# Antibody Fv mutations against a Roseibacillus DUF2007 protein

The target was a DUF2007 domain-containing protein from Roseibacillus, and the sequence used may represent only one domain of it. The site was a largely helical surface bordered by loops, mixing hydrophobic side chains with charged ones, many of them acidic.

Target sequence: MKELFRHHDHAKVGLLESILTEAGIEIFLRNRNLTMSGLSEIPIPEFYPAICVVNEEDEERALQIVSTFLEDEKRPLGEDWTCPSCKESVPDSMSECWNCQTAAEPVG

Starting Fv: VH: EVQLVESGGGLVQPGGSLRLSCAASGFTHRVPMMHWVRQAPGKGLEWVASILLGPGDTYYADSVKGRFTISADTSKNTAYLQMNSLRAEDTAVYYCARHGHYNKIYWGQGTLVTVSS VL: DIQMTQSPSSLSASVGDRVTITCRASQRVYSDNGFAWYQQKPGKAPKLLIYSASSLASGVPSRFSGSRSGTDFTLTISSLQPEDFATYYCQQVHRDGTRTFGQGTKVEIK

Predicted complex (target, then binder):
Amino acid sequence: MKELFRHHDHAKVGLLESILTEAGIEIFLRNRNLTMSGLSEIPIPEFYPAICVVNEEDEERALQIVSTFLEDEKRPLGEDWTCPSCKESVPDSMSECWNCQTAAEPVG
Amino acid sequence: EVQLVESGGGLVQPGGSLRLSCAASGFTHRVPMMHWVRQAPGKGLEWVASILLGPGDTYYADSVKGRFTISADTSKNTAYLQMNSLRAEDTAVYYCARHGHYNKIYWGQGTLVTVSS
Amino acid sequence: DIQMTQSPSSLSASVGDRVTITCRASQRVYSDNGFAWYQQKPGKAPKLLIYSASSLASGVPSRFSGSRSGTDFTLTISSLQPEDFATYYCQQVHRDGTRTFGQGTKVEIK
């Protein structure tokens, strides 16, 4: 297996997981349970969630998808928002809290 | 509030054309992938087409390949399905769907396409 | 196209029963990642229940579970509830990026 992507941001890893799966690419997630337990507070990259491609024949296509996604993300984003339910800081790109799934409050 | 709204359905004769639209609203992020799924009256679900917005890759069911074209305008968060050479068996409710974070999938209400003489 | 065949096509069961639905691929399924179970109630859009063959979607009750053995995928409802009356569909994303739904299994409550 080849590691494609590693990041402390669960929402980013989760979105890439969806994109790769929908493109028919077999992947494996490392450290999913560690980050779901709150270990994302520890700034140690070995504990970050990681996406691996299982089959070598998919590596080039998978890297292209990840690269395109990362290029697209360089556009400016709005500010993070605070979940009204659990008080977690949530990226602007998310319409629901990653921790408790509470919907973002409408932007006034 | 996250919403997907399909439009463009209606009655059309065999051999005719329709263009369906799926407008996404309430999302604060780009739409990475959009899908069209149809359901004939009293029948099961059938996937029709998908588009991966970043690379632009498109995918089609064999039953529609060569006749239907999926496209998107990422600046408007809108996907389209151009349906040409319509047949009676294309009669169905057409749903659009899109991914969010954490493998969440949002669906529209559906739009009815009826192909009959 | 790869065919996904569900069995049974319909069933009737009582509240509290254990219900099992099987989905078989006509050829080797590329991975668990692209396999999902959906629930659809009359007049409504489908709802995701299980993704990646065995992962429970957000907000789905724990009485639902999924598993895989070879080309057979299984949805289990451990204790059927009245709100579980619905039609259930499997879906597989294939290596070429195409998708196939099973034909559906209608679950009726006695």

All structures and binding effects described here were computed rather than measured, however plausible they may seem. Numbering is sequential along each chain. Antibody residues carry the prefix VH or VL, and residues without one belong to the target. Each variant was compared with its parent, the best design up to that point. The first parent was the starting Fv, which the prediction could not place reliably on the target.

## 1. VH G26S/L52I with VL R95Y

The combination of VH G26S/L52I and VL R95Y came out behind in the prediction. The mutations lay in CDR-H1, CDR-H2 and CDR-L3, respectively. Neither parent nor variant had a dependable binding orientation, so contacts could not explain the decline, and no single mutation could be blamed. The starting Fv remained the parent.

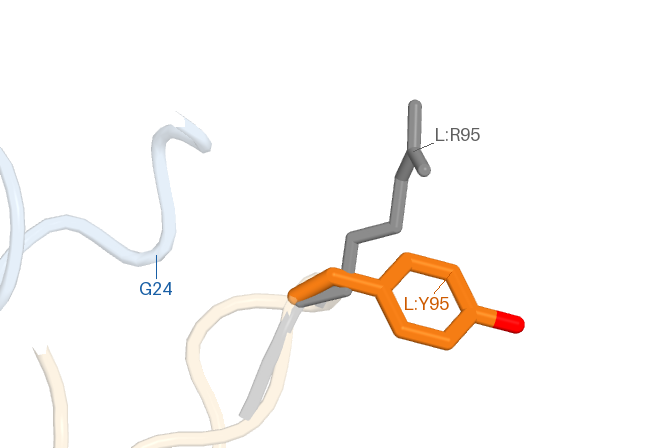
VL R95Y near target G24, with the old side chain in gray, the new one in orange and the target in blue. Here and below, any dashes link polar atoms that lie close in one sampled model; the description keeps to bonds found in a majority of the models.

## 2. VH H99N

VH H99N, in CDR-H3, was predicted to boost binding greatly. With histidine here the Fv had no well-defined placement, whereas with asparagine it settled onto the target and VH N99 formed a hydrogen bond to S18. The smaller amide probably fitted against this helix more easily than the imidazole ring while offering a suitable partner for the serine hydroxyl. This variant became the parent.

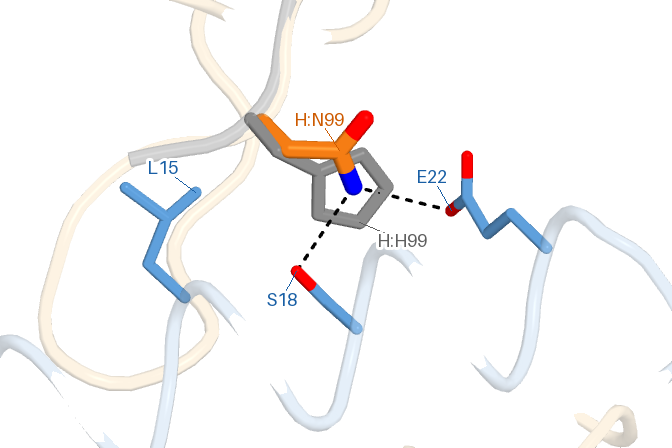
VH H99N with target L15, S18 and E22.

## 3. VH L52D

VH L52D was predicted to destabilize the complex severely and was discarded. The CDR-H2 leucine had rested against I65, and with aspartate the Fv could no longer be positioned with confidence. Putting a charge against a hydrophobic patch probably both removed favorable packing and forced the carboxylate to shed water without compensation.

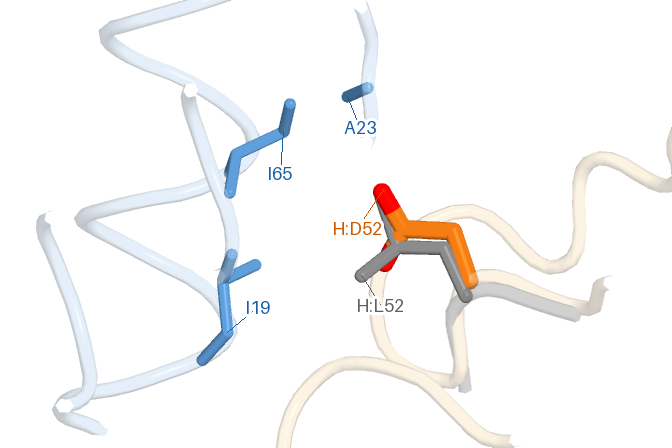
VH L52D with target I19, A23 and I65.

## 4. VH Y102D

In CDR-H3, VH Y102D came out far behind in the prediction. The tyrosine had lain against H10 and A11, while its main chain was hydrogen-bonded to that of A11. The aspartate variant had no reliable binding mode. A short, charged side chain was presumably a poor substitute for a broad ring covering this end of the helix, and the tyrosine was retained.

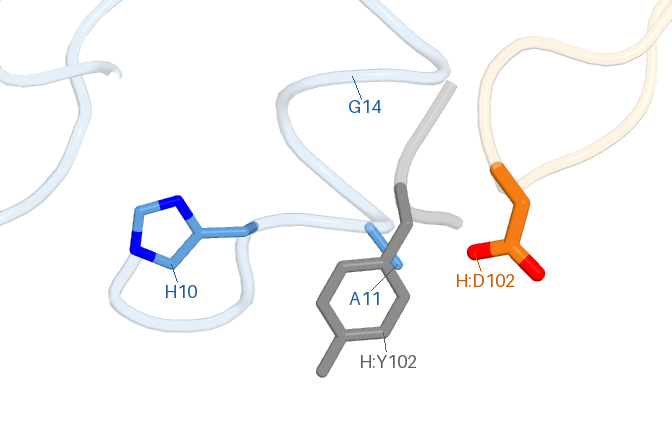
VH Y102D with target H10, A11 and G14.

## 5. VL Y51E

The framework mutation VL Y51E was predicted to be very harmful and was not adopted. The tyrosine had made a hydrogen bond to R32. Glutamate could in principle have paired with that arginine, but the modelled complex lost its defined arrangement. Repulsion from nearby E17, or loss of the ring's structural support, may have outweighed any attraction.

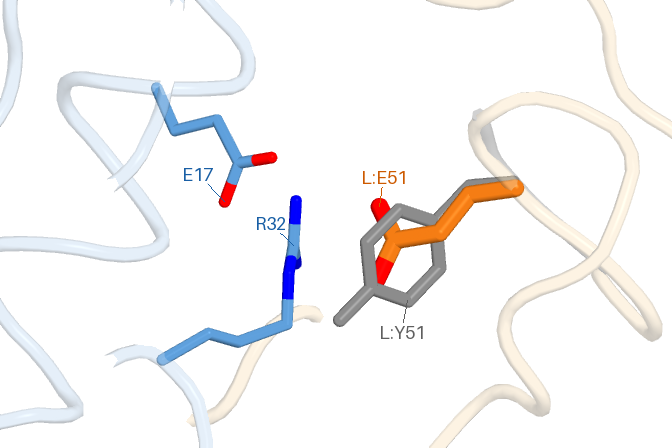
VL Y51E with target E17 and R32.

## 6. VH Y59V

VH Y59V was predicted to be harmless but brought no gain, so the parent stood. The CDR-H2 tyrosine had been hydrogen-bonded to R61, whereas valine made no persistent contact. Elsewhere, VH H29 gained packing against L15, and VH R30 lost its hold on L77 and the P76 backbone. Either the lost contacts contributed little or the new one offset them.

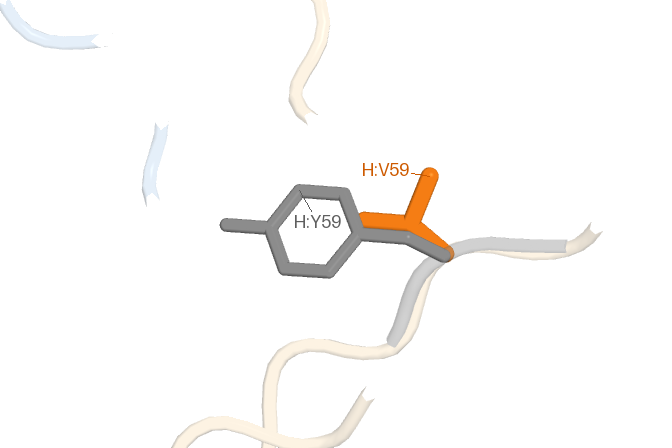
VH Y59V, with no target residue close enough to be drawn.

## 7. VH Y102S

Predicted binding diminished with VH Y102S, and the variant was rejected. Serine preserved the main-chain hydrogen bond to A11 but not the packing against H10 and A11. The Fv also shifted, and VH R30 let go of P76 and L77. Taken with variant 4, this suggested that the ring itself mattered, and that a small neutral replacement was less disruptive than an acidic one.

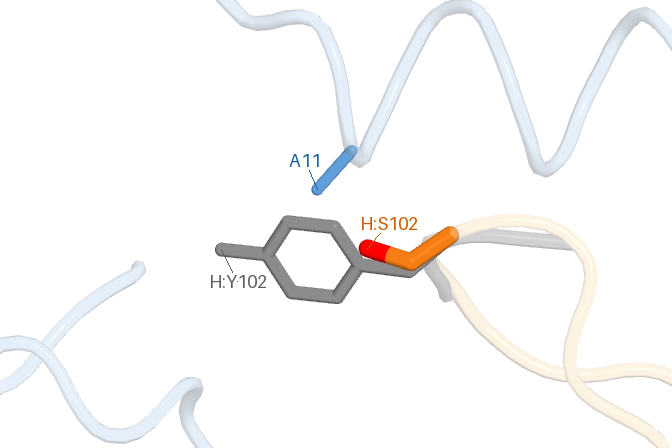
VH Y102S beside target A11.

## 8. VH N103S

VH N103S was predicted to destabilize the complex. This CDR-H3 asparagine had sat against G14 and formed hydrogen bonds to the G14 backbone and to E17. Serine only grazed S18, and the neighboring main-chain bond between VH Y102 and A11 disappeared too. Serine was probably too short to bridge these partners and steady the loop, so the asparagine stayed.

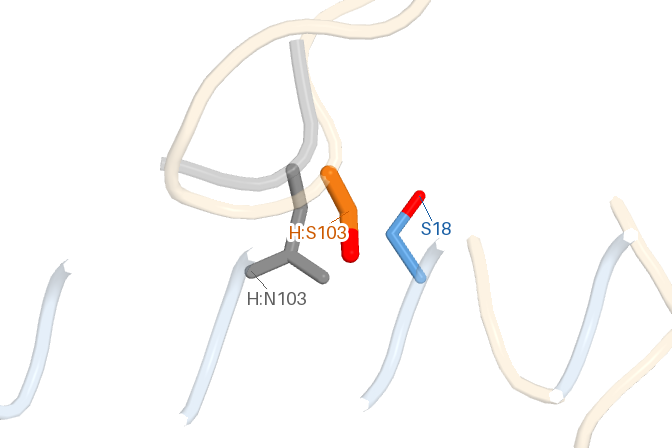
VH N103S beside target S18.

## 9. VH H101S/Y102D/N103G

VH H101S/Y102D/N103G fell far behind the parent in the prediction and was dropped. Together, the original CDR-H3 residues had engaged H10, A11, G14, L15 and E17, with VH H101 lying against A11 and L15. No credible placement survived their replacement. Because VH Y102D alone had caused a similar predicted collapse, the effects of the other mutations could not be judged.

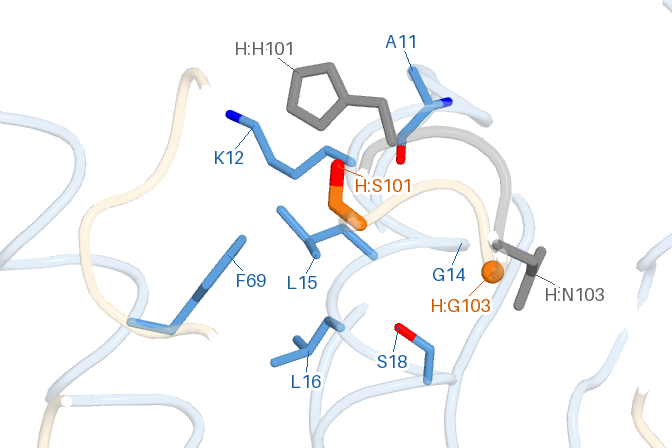
VH H101S and VH N103G amid target A11, K12, G14, L15, L16, S18 and F69.

## 10. VL R99K

VL R99K, in CDR-L3, was predicted to stabilize the complex. Arginine had formed a salt bridge with E22 and a hydrogen bond to its backbone. Lysine kept these interactions and also packed against the glutamate. Its slimmer end may have allowed a closer fit without sacrificing the positive charge. The variant became the new parent.

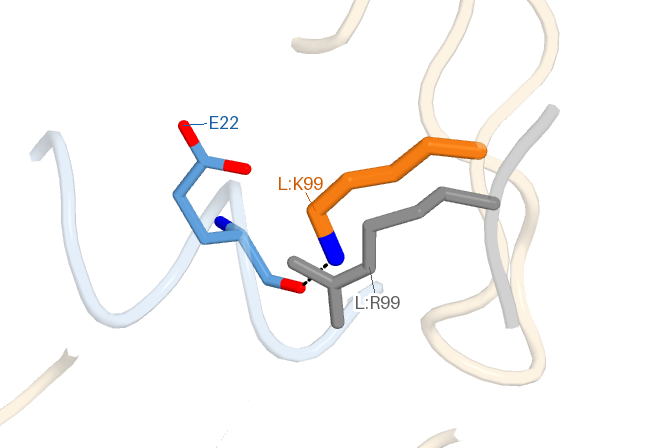
VL R99K beside target E22.

## 11. VH P55A

VH P55A came out level with the parent in the prediction and was not carried forward. The CDR-H2 proline had leaned on T68, which alanine only brushed, and the hydrogen bond from VH Y59 to R61 was lost. As in variant 6, that bond appeared dispensable, and the proline ring seemed to add little.

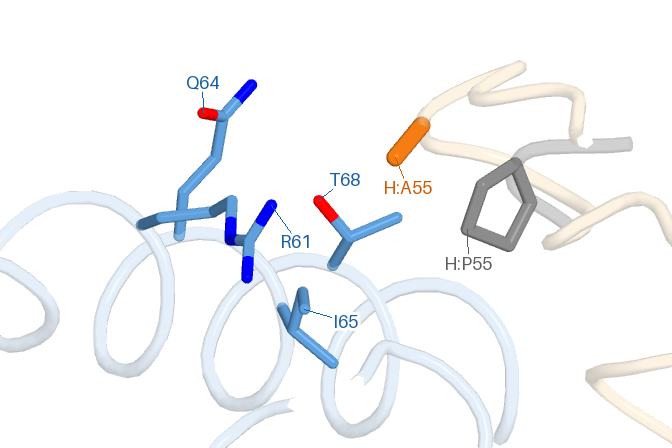
VH P55A with target R61, Q64, I65 and T68.

## 12. VL R95K

With VL R95K, predicted binding was essentially unchanged, and the arginine was kept. This CDR-L3 residue had formed salt bridges with E57 and D58, whereas lysine made only glancing contact with A23 and G24. The ion pairs may have been worth little because they were exposed to water, or the retained charge may have sufficed at a distance.

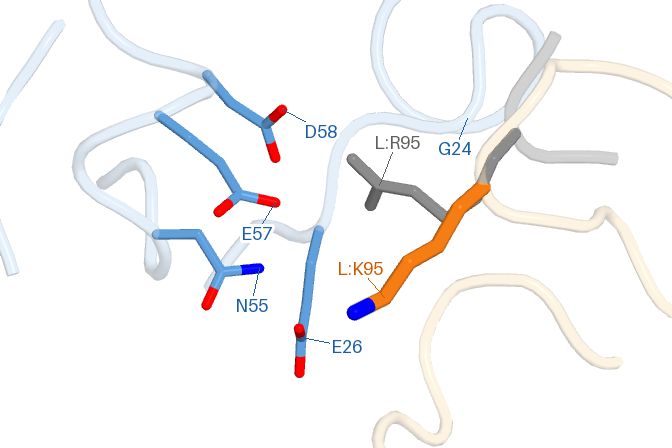
VL R95K with target G24, E26, N55, E57 and D58.

## 13. VL N33F

VL N33F was predicted to be neither helpful nor harmful, leaving the parent in place. The CDR-L1 asparagine had contacted I27 and formed a hydrogen bond to its backbone. Phenylalanine instead spread over T21, G24, I25 and E26, while VL S31 lost its packing against E26. The broader nonpolar contact apparently made up for these losses without exceeding them.

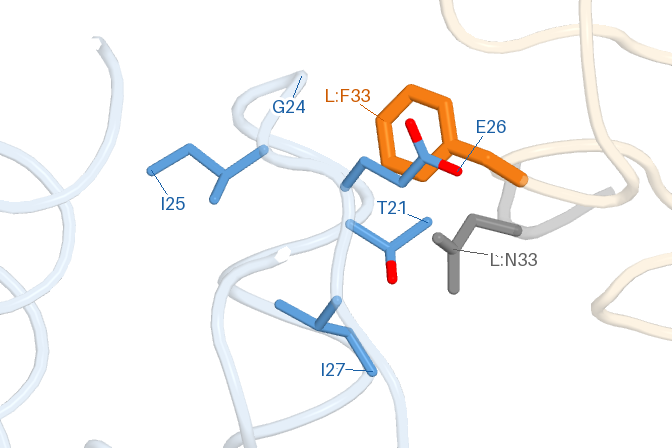
VL N33F with target T21, G24, I25, E26 and I27.

## 14. VH P32N/M33V/K104R

VH P32N/M33V/K104R came out ahead in the prediction and became the parent. In CDR-H1, VH P32 had packed against I19, whereas asparagine only skimmed L15 and I19. VH V33 preserved the methionine's contacts with I19 and E22. In CDR-H3, neither VH K104 nor VH R104 engaged the target consistently.

The new contacts arose nearby, where VH H29 packed against F69 and formed a hydrogen bond to E73, and VH V31 met T68. Removing the proline or shortening the methionine may have let CDR-H1 settle against this helix, but the mutations were not tested separately.

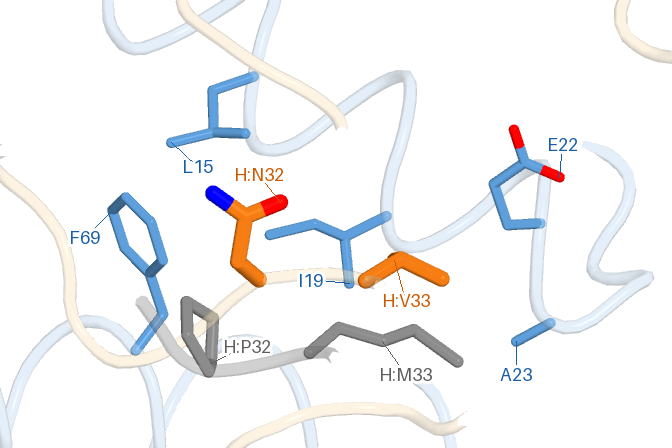
VH M33V and VH P32N with target L15, I19, E22, A23 and F69.

## 15. VH G54D/I105T with VL S52G

VH G54D/I105T combined with VL S52G was predicted to diminish binding and was set aside. In CDR-H2, VH G54 and its replacement both lay at the fringe of T68. The faint contacts of VH I105 (CDR-H3) with E22, and of VL S52 (CDR-L2) with E17 and R32, vanished. VH H29 also lost F69 and E73, and VH P55 lost T68. The cost may therefore have been indirect, through loosened heavy-chain loops, and could not be assigned to one mutation.

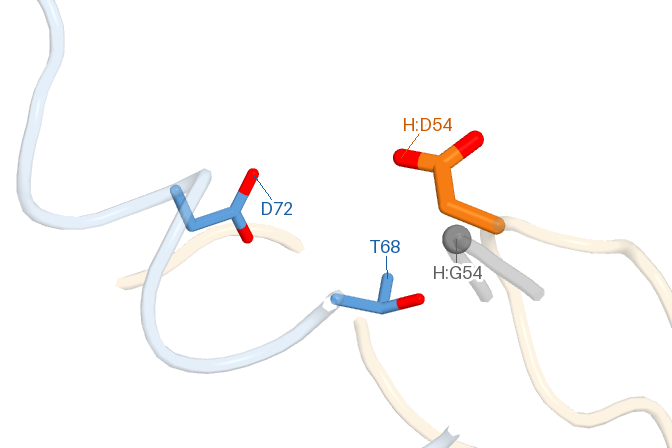
VH G54D near target T68 and D72.

## 16. VL R95K

On the updated parent, VL R95K was again predicted to be harmless, with no benefit to justify keeping it. This time lysine reproduced the arginine's salt bridges with E57 and D58. The outcome was thus the same whether the bridges persisted or, as in variant 12, broke, suggesting that their exact geometry mattered little.

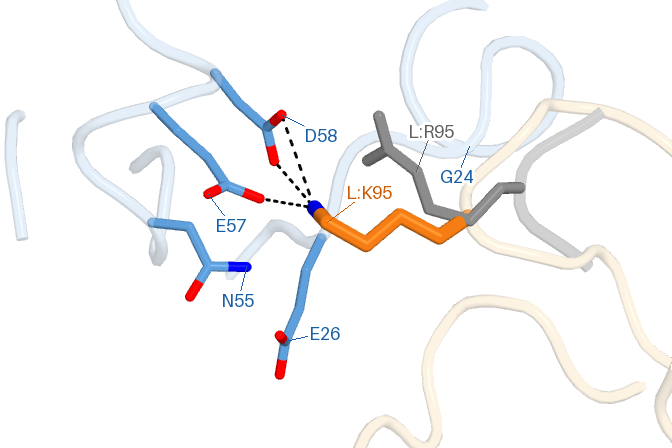
VL R95K with target G24, E26, N55, E57 and D58.

## 17. VH H29S/H101S with VL R95K

VH H29S/H101S together with VL R95K finished about even with the parent in the prediction and was not retained. VH H29 had packed against L15, F69 and E73, with a hydrogen bond to E73, whereas serine made only marginal contact with L15, F69 and D72. VH S101 kept the contact with A11 but lost L15, and VL K95 paired with D58 but not E57.

A new hydrogen bond from the VH R30 backbone to D72 may have compensated in part. Neither histidine appeared essential in this combination, which cautioned against crediting the gain in variant 14 to VH H29 alone.

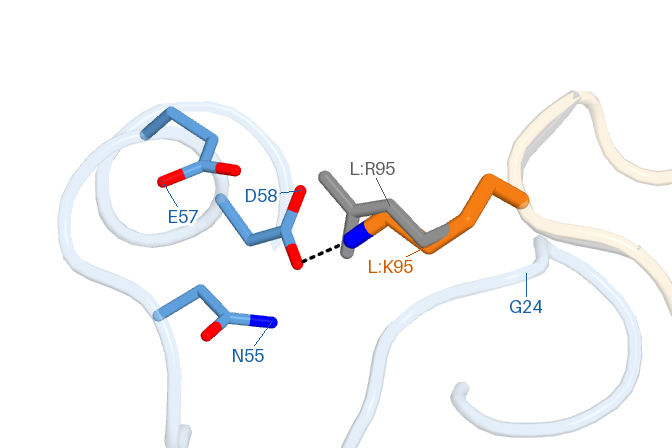
VL R95K with target G24, N55, E57 and D58.

## 18. VL G34S

VL G34S, in CDR-L1, had no appreciable predicted effect, and the glycine was kept. Both residues made only a slight contact with T21. There seemed to be room for a small side chain, but the hydroxyl found no partner on the target.

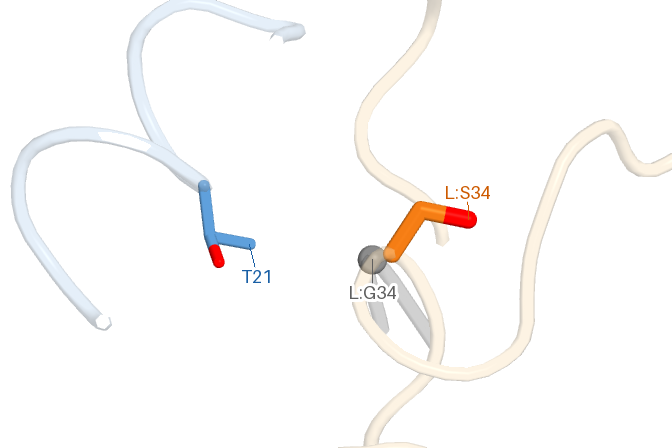
VL G34S beside target T21.

## The best design and what the predictions favored

Variant 14 was the best overall, carrying VH P32N/M33V/H99N/K104R and VL R99K. It came out far ahead of the starting Fv in the prediction, although confidence in its modelled interface was only moderate.

Final Fv: VH: EVQLVESGGGLVQPGGSLRLSCAASGFTHRVNVMHWVRQAPGKGLEWVASILLGPGDTYYADSVKGRFTISADTSKNTAYLQMNSLRAEDTAVYYCARNGHYNRIYWGQGTLVTVSS VL: DIQMTQSPSSLSASVGDRVTITCRASQRVYSDNGFAWYQQKPGKAPKLLIYSASSLASGVPSRFSGSRSGTDFTLTISSLQPEDFATYYCQQVHRDGTKTFGQGTKVEIK

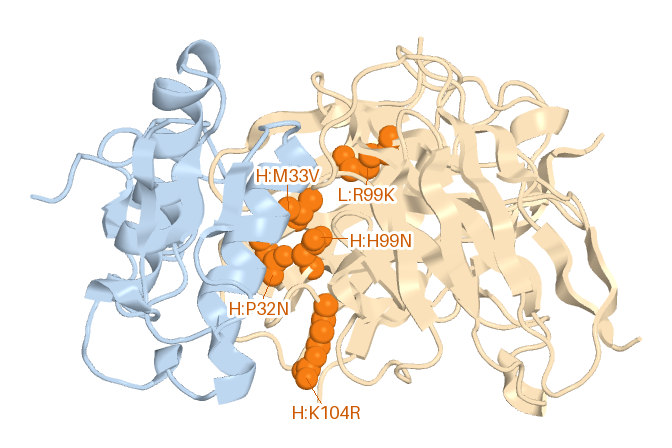
The final complex, with the target in pale blue, the Fv in pale orange and side chains that differ from the start as orange spheres.

Above all, the predictions favored a close fit of CDR-H3 along the helix running from H10 to E22. This called for a compact amide at VH 99 to bond with S18 and E22, an aromatic ring at VH 102 over H10 and A11, and an asparagine at VH 103 reaching G14 and E17. E22 was a focal point, also contacted by VH V33, VH H35 and VL V93, and its preferred charged partner at VL 99 was lysine rather than arginine.

Away from CDR-H3, the models favored keeping hydrophobic leucine at VH 52 and tyrosine at VL 51, although neither was among the final design's main contacts. CDR-H1 covered T68, F69, D72 and E73, with VH R30 forming a salt bridge to D72, while VH D57 paired with R61. Those ion pairs were not tested directly. VH 55, VH 59, VL 33 and VL 34 tolerated the replacements tried, and either basic residue served at VL 95.

The changes to avoid were acidic side chains at VH 52, VH 102 or VL 51, each predicted to be very harmful, and shortening VH Y102 or VH N103 to serine.